The target is a toxin from Bacteroidota, possibly a single domain of it, with this sequence: MAKVILRQEAIDDLNDIWDYTFEKWSEKQADRYYLTLKFACMQIGENPELGKQYDGINSNLLGLRTGKHIIFYQQIAEDEIEIIRILHERMDLKNRIDE

The starting antibody Fv, numbered sequentially along its heavy (H:) and light (L:) chains, is: VH: EVQLVQSGGDLVQPGGSLRLSCAVSGFTFSKYYMTWVRQAPGRGLEWVSLIFLAGNTNYADSVKGRFTISRDNSKNTLYLQMNSLRVEDTAVYYCARVIVPGSGGLAIDYWGQGTLVTVSS VL: DIQMTQSPSALSASVGDRVTITCQASQDVYDFLNWYQQKPGKAPKLLIYDASTLQTGVPSRFSGGGSGTDFTFTISSLQPEDIATYYCHQSDWQTSTFGQGTKVELK

Folding the sequences together gives this model.
Amino acid sequence: MAKVILRQEAIDDLNDIWDYTFEKWSEKQADRYYLTLKFACMQIGENPELGKQYDGINSNLLGLRTGKHIIFYQQIAEDEIEIIRILHERMDLKNRIDE
Amino acid sequence: EVQLVQSGGDLVQPGGSLRLSCAVSGFTFSKYYMTWVRQAPGRGLEWVSLIFLAGNTNYADSVKGRFTISRDNSKNTLYLQMNSLRVEDTAVYYCARVIVPGSGGLAIDYWGQGTLVTVSS
Amino acid sequence: DIQMTQSPSALSASVGDRVTITCQASQDVYDFLNWYQQKPGKAPKLLIYDASTLQTGVPSRFSGGGSGTDFTFTISSLQPEDIATYYCHQSDWQTSTFGQGTKVELK
Repeated sequence: MAKVILRQEAIDDLNDIWDYTFEKWSEKQADRYYLTLKFACMQIGENPELGKQYDGINSNLLGLRTGKHIIFYQQIAEDEIEIIRILHERMDLKNRIDE
Repeated sequence: EVQLVQSGGDLVQPGGSLRLSCAVSGFTFSKYYMTWVRQAPGRGLEWVSLIFLAGNTNYADSVKGRFTISRDNSKNTLYLQMNSLRVEDTAVYYCARVIVPGSGGLAIDYWGQGTLVTVSS
Repeated sequence: DIQMTQSPSALSASVGDRVTITCQASQDVYDFLNWYQQKPGKAPKLLIYDASTLQTGVPSRFSGGGSGTDFTFTISSLQPEDIATYYCHQSDWQTSTFGQGTKVELK
């Protein structure tokens, strides 16, 4: 199984999603959704083929949709996956990934 | 052709143990998440357990600590070890194959034929 | 815990009727919603996943809709072979809950 590394921007995305979900709904909903996203990141390490290609953004970029967000990742070595960003499906994905 | 063939159902006493088996063919077993779902006679479906590709597991609260899901990829076989059985565990048990569709949720696309487990004194 | 509530619990309809079943989740389950058909003595069969996507080989008279907490399942023109119990199902890596089922019978 591949080692999963979260880029700092992806960690920040997770925290921002928790804060937004907490403010909009509740702590219980924020915790549940945060864990759903973290668990999906772990599953990418077990099965990198879960996501689909986003060639229009980057030639090696994969994305796994989870709830309202897309987890963007790349395989950076034979046994190593980097989680790039976790962005809302309605965001300007190309612009946000280059940040 | 995808096939899930179940065995191991029996009549057992409360407090007893039983191991269910599910032999699969027609797909690459090691690349699929697998689950157990049960159905008490005349009742609805109840999820029991999920096993991940790396061997992590998840359980319904009603069976946690008593049931253990496992897999042997070399034998293409899924198992459910059931300990400390109770009357309310009486059900048809289904093994099933899990897919991750485009939403990122989980769905069950193939089911075994079911095997009856009866727990009674 | 996520609760899934189906309505109605049972219904009778004639061949050719439009049949609608609803499913309500106690929490937002996004599009993580499936529909299964189960005939007596048989294992369930997946009909719809991602709330509205038909599984391969499923007739087009079956459809699903909704998102979040409120979902619908429709048979546009009931056929005799559609007599079964139908289950909605929410599932992700953490939770998996079925509705109580809706029994569909011929009138």

All structures and binding changes here are computed, and none has been confirmed by measurement.

## Round 1: H:32 and H:52

We make two replacements: Y to N at position H:32 and F to Y at position H:52. H:Y32, in CDR-H1, has no stable target contact, while H:F52, in CDR-H2, rests against target F39 and Q43.

With this pair, predicted binding improves. H:N32 also lacks a stable contact, and H:Y52 only grazes target Q43 and E46, so the contacts leave the gain unexplained. Both replacements enter the template, our best design so far.

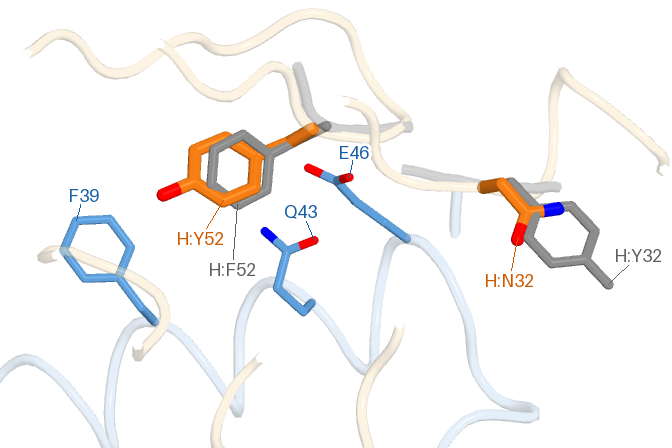
The H:F52Y and H:Y32N replacements with target F39, Q43 and E46, showing old side chains in gray, new ones in orange and target residues in blue. In every panel, a dashed line is a polar contact in that particular model; the description keeps to bonds found in a majority of the models.

## Round 2: L:31

Next comes D to E at position L:31, in CDR-L1, where the aspartate forms a salt bridge with target R65.

The variant is predicted to outperform the template, and we keep it. The bridge persists, and L:Y30 gains a hydrogen bond to target Q29. Glutamate's extra reach may let the loop settle while preserving the charge pair.

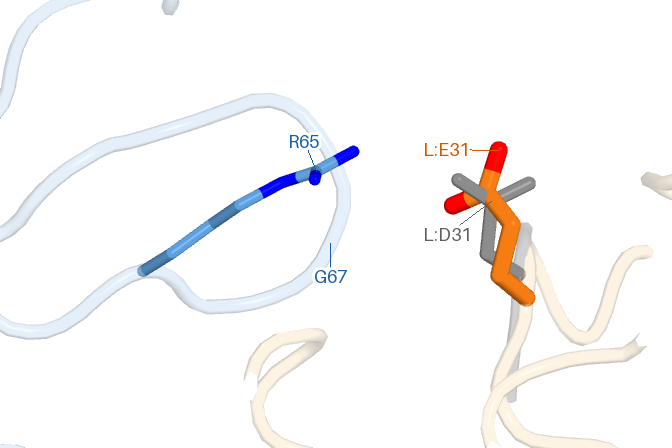
L:D31E with target R65 and G67.

## Round 3: H:102

We try G to S at position H:102, a CDR-H3 residue that only brushes target R65.

The predicted effect on binding is neutral, so the template stands. Serine's contact is equally faint, suggesting that its hydroxyl finds no useful partner.

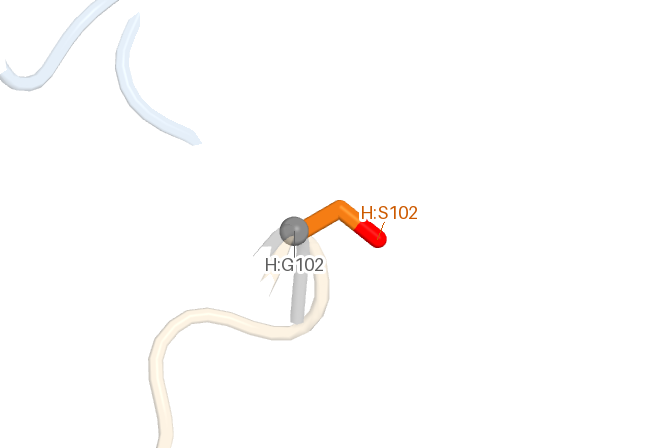
Close-up of H:G102S, with no target residue near enough to draw.

## Round 4: H:103

The replacement is S to R at position H:103, whose CDR-H3 backbone hydrogen-bonds to that of target G67.

Predicted binding suffers, and serine stays. Arginine keeps the backbone bond and forms a salt bridge with target E89, but also presses against the like-charged target R65. Repulsion or crowding may outweigh the new bridge.

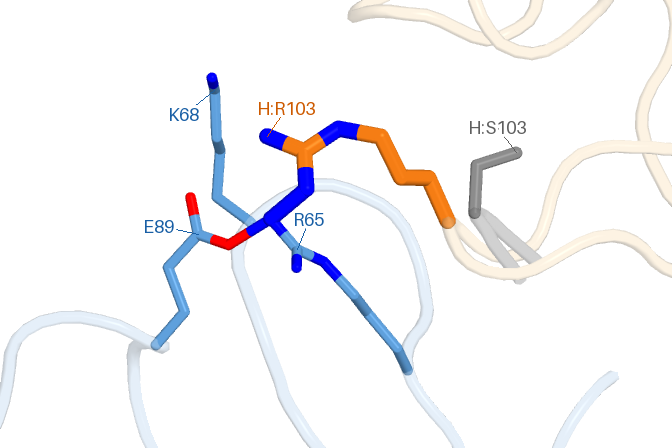
H:S103R with target R65, K68 and E89.

## Round 5: H:56

We test N to W at position H:56, where CDR-H2 lightly touches target E46.

The variant is expected to bind less well than the template and is dropped. Tryptophan adds bulk without making closer contact. L:W93 also loses its packing against target L50, though the cause of the decline is unclear.

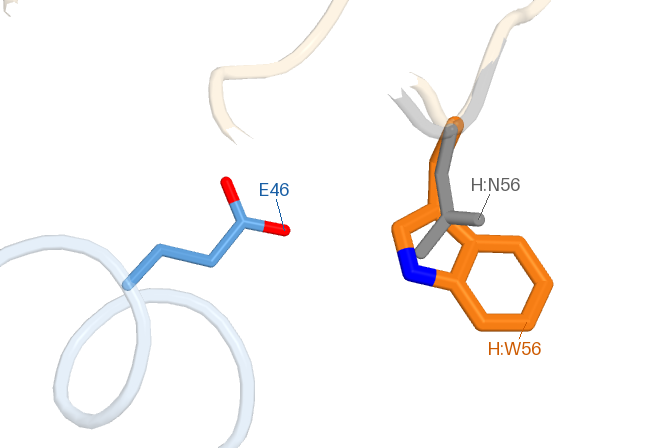
H:N56W with target E46.

## Round 6: H:100

Now we make V to F at position H:100, in CDR-H3. The valine packs against target L50.

The predicted effect is strongly unfavorable, so we retain valine. No reliable bound arrangement emerges. Both residues are hydrophobic, but the aromatic ring may be too large for this space.

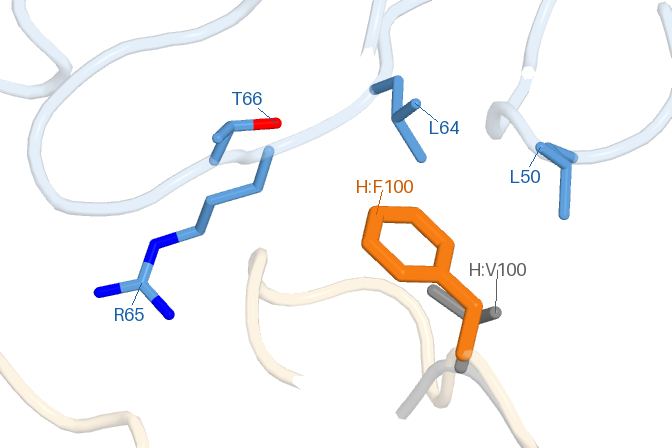
H:V100F with target L50, L64, R65 and T66.

## Round 7: L:28

We try D to N at position L:28, in CDR-L1, which has a backbone hydrogen bond with target R32.

Modelled binding weakens, and the template is unchanged. Asparagine keeps that bond and adds packing against target W25, so the contacts do not account for the loss.

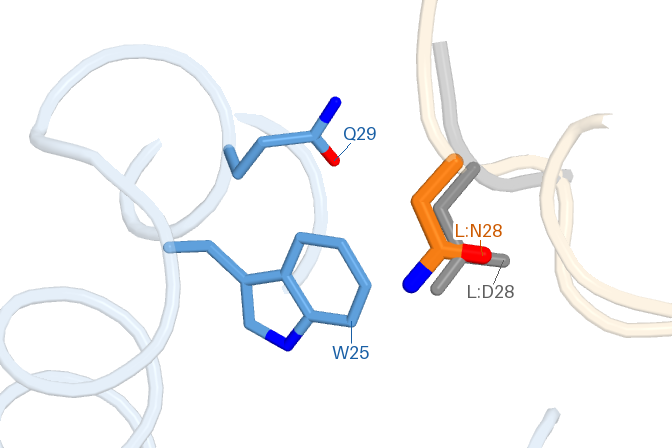
L:D28N with target W25 and Q29.

## Round 8: H:33 and H:104

This round combines Y to I at position H:33 with G to A at position H:104. H:Y33, in CDR-H1, hydrogen-bonds to target Q43, and H:G104, in CDR-H3, pairs backbone to backbone with target R65.

The variant is predicted to fall far below the template and is discarded. It cannot be placed confidently on the target. Losing the tyrosine or crowding the glycine site could each be responsible.

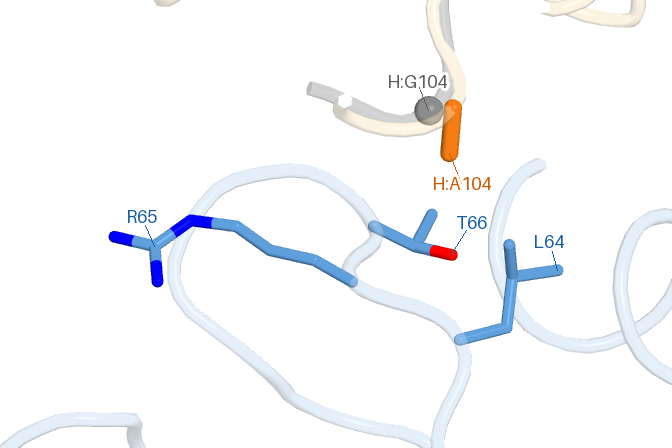
The H:G104A replacement with target L64, R65 and T66.

## Round 9: H:52

We make the reverse replacement, Y to F at position H:52. In the current template, the tyrosine lies against target Q43.

The predicted effect is negligible, and tyrosine stays. Phenylalanine packs against target F39 and Q43, while the contact between L:W93 and target L50 disappears. The hydroxyl seems dispensable, hinting that H:N32, never tested alone, contributed in round 1.

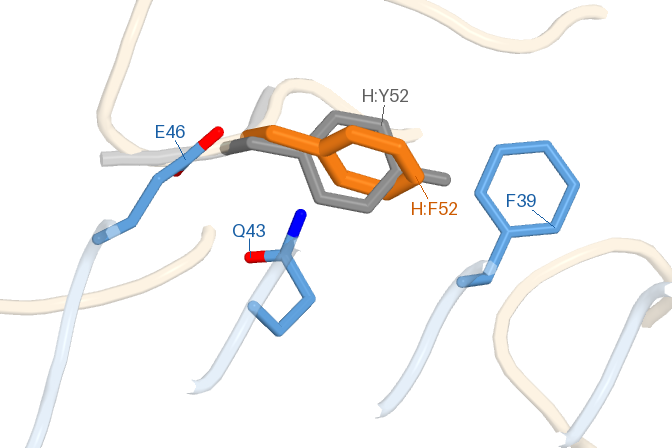
H:Y52F with target F39, Q43 and E46.

## Round 10: L:94

Next is Q to V at position L:94, in CDR-L3. The glutamine currently packs against target L35 and F39.

Predicted binding improves, and valine joins the template. It keeps both contacts and adds target T36, which L:D92 now packs against too. A compact, nonpolar side chain probably suits this largely hydrophobic helix face. L:W93 again loses target L50, so that contact appears inessential.

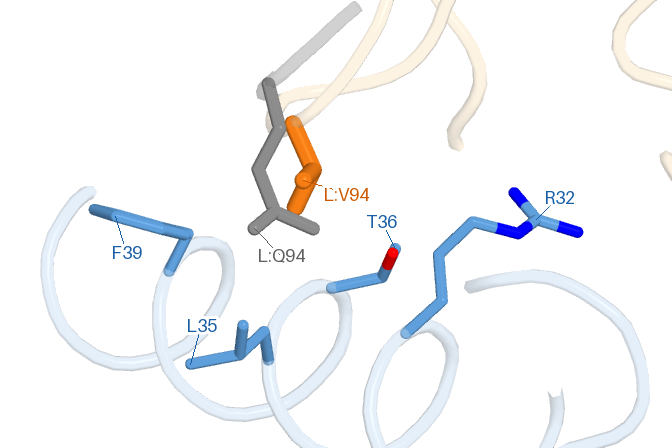
L:Q94V with target R32, L35, T36 and F39.

## Round 11: H:33

We test Y to D at position H:33, where tyrosine both hydrogen-bonds to and packs against target Q43.

The variant is expected to bind far more poorly than the template and is set aside. Its placement is uncertain. A short, charged aspartate probably cannot supply tyrosine's reach and ring surface.

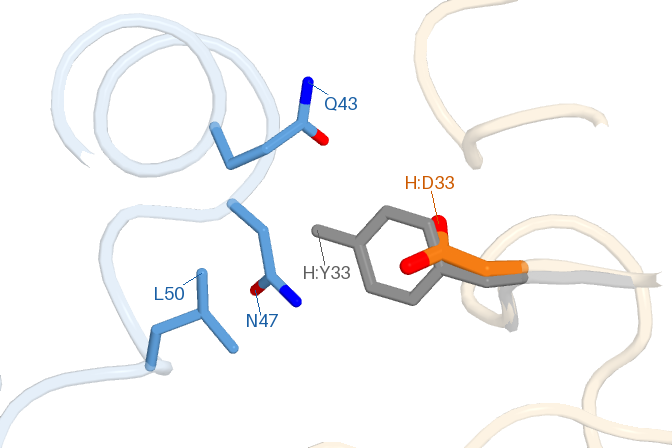
H:Y33D, overlaid on the earlier design's pose, with target Q43, N47 and L50.

## Round 12: L:93

The replacement is W to P at position L:93. This CDR-L3 tryptophan covers target F39, A40 and Q43.

The computed effect on binding is severely unfavorable, so tryptophan remains. No dependable complex is obtained. Proline removes a broad packing surface and restricts the backbone, either of which could disrupt the fit.

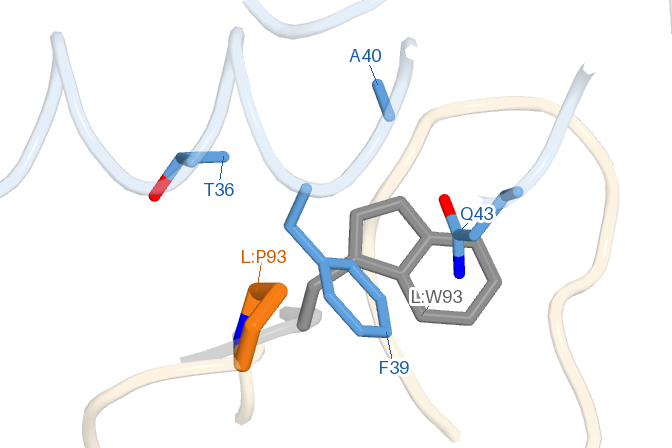
L:W93P with target T36, F39, A40 and Q43.

## Round 13: H:54

We try A to S at position H:54, in CDR-H2. Alanine packs against target M1 and E46 and has a backbone hydrogen bond with the latter.

Predicted binding is essentially unaffected, and we keep alanine. Serine adds another hydrogen bond to target E46 but loses target M1, perhaps an even trade.

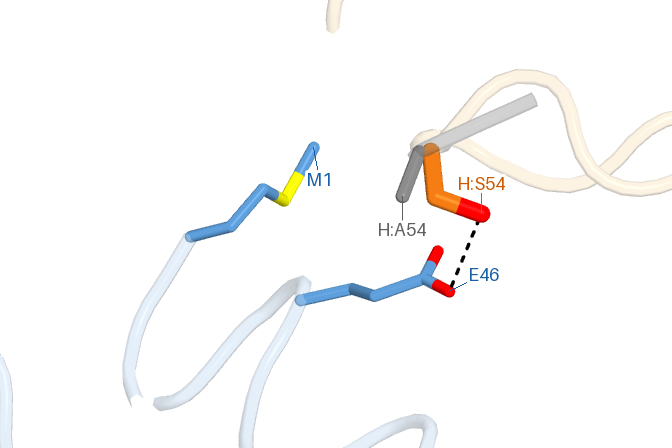
H:A54S with target M1 and E46.

## Round 14: H:103 and H:104

We pair S to T at position H:103 with G to V at position H:104. The serine's backbone bonds to target G67, while the glycine now only skims target R65 and T66.

The variant is predicted to perform far worse than the template and is not kept. No convincing pose results. Branched side chains may crowd the loop, but we cannot separate their effects.

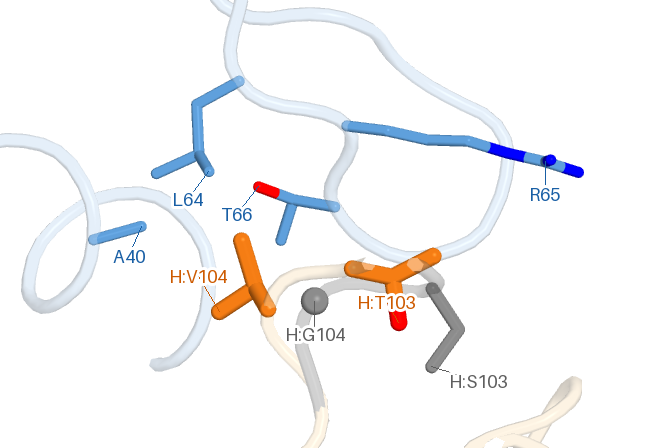
H:G104V and H:S103T with target A40, L64, R65 and T66.

## Round 15: H:104

Here we make only G to L at position H:104, again starting from light contact with target R65 and T66.

The predicted effect is heavily unfavorable, and glycine stays. The binding pose is again unresolved. Every variant adding a side chain here fares similarly, suggesting that the loop needs glycine's small size or backbone freedom.

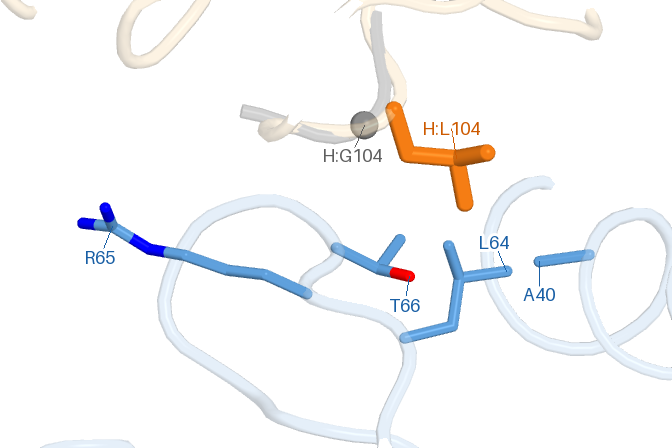
H:G104L with target A40, L64, R65 and T66.

## Round 16: L:28

We test D to A at position L:28, which now has backbone hydrogen bonds with target Q29 and R32.

Modelled binding holds steady, as does the template. Alanine retains only the bond to target R32. Since it also lacks a charge, charge loss alone is unlikely to explain asparagine's result in round 7.

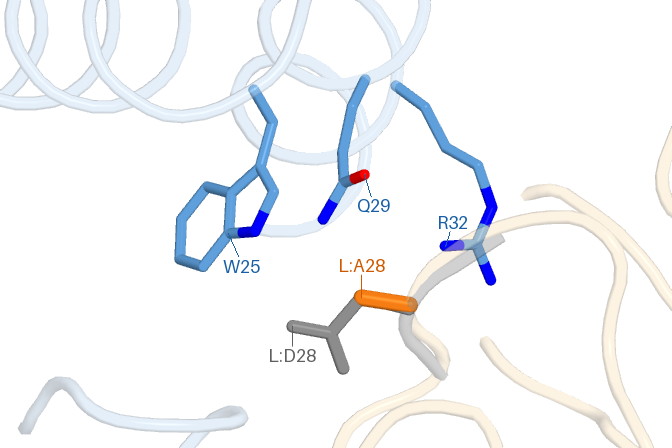
L:D28A with target W25, Q29 and R32.

## Round 17: H:103

We try S to V at position H:103, whose backbone is hydrogen-bonded to target G67.

The variant is predicted to bind much worse than the template and is dropped. The backbone bond survives, so the contacts give no explanation. Together with the arginine result, this suggests a preference for a small polar residue.

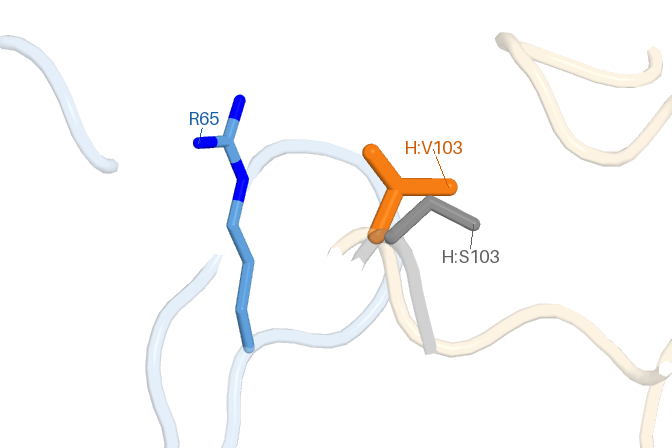
H:S103V with target R65.

## The resulting design and its interface

The best design is the round 10 template, carrying H:N32, H:Y52, L:E31 and L:V94. It is predicted to bind far better than the start, with moderate confidence in the modelled interface.

Its sequence is: VH: EVQLVQSGGDLVQPGGSLRLSCAVSGFTFSKNYMTWVRQAPGRGLEWVSLIYLAGNTNYADSVKGRFTISRDNSKNTLYLQMNSLRVEDTAVYYCARVIVPGSGGLAIDYWGQGTLVTVSS VL: DIQMTQSPSALSASVGDRVTITCQASQDVYEFLNWYQQKPGKAPKLLIYDASTLQTGVPSRFSGGGSGTDFTFTISSLQPEDIATYYCHQSDWVTSTFGQGTKVELK

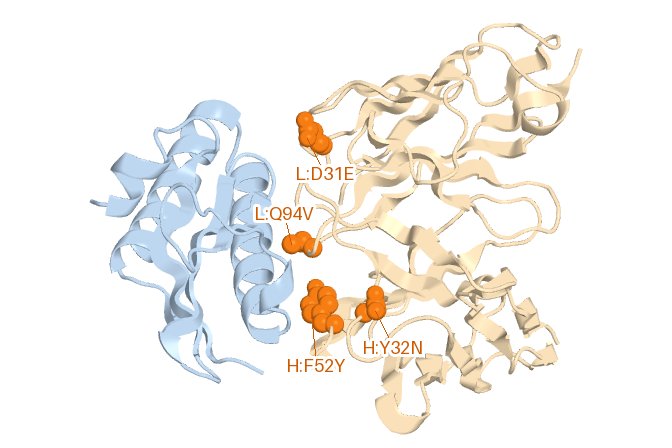
The whole final complex, with the target pale blue, the binder pale orange and side chains that differ from the start as orange spheres.

Along the target helix spanning L35 to Q43, the predictions favor compact hydrophobic valine at L:94, broad tryptophan at L:93, hydrogen-bonding tyrosine at H:33, and either tyrosine or phenylalanine at H:52. Nearby, target E46 accepts alanine or serine at H:54, and target L50 suits valine at H:100.

Around target R65 to G67, they favor acidic glutamate at L:31, small polar serine at H:103 and glycine at H:104. H:L53, L:Y30, L:F32 and L:D92, which forms a salt bridge with target R32, also support the modelled interface, but their alternatives are untested.

The predictions argue against extra bulk at H:56, H:100, H:103 and H:104, arginine beside target R65, asparagine at L:28, and removing the aromatic rings at H:33 or L:93.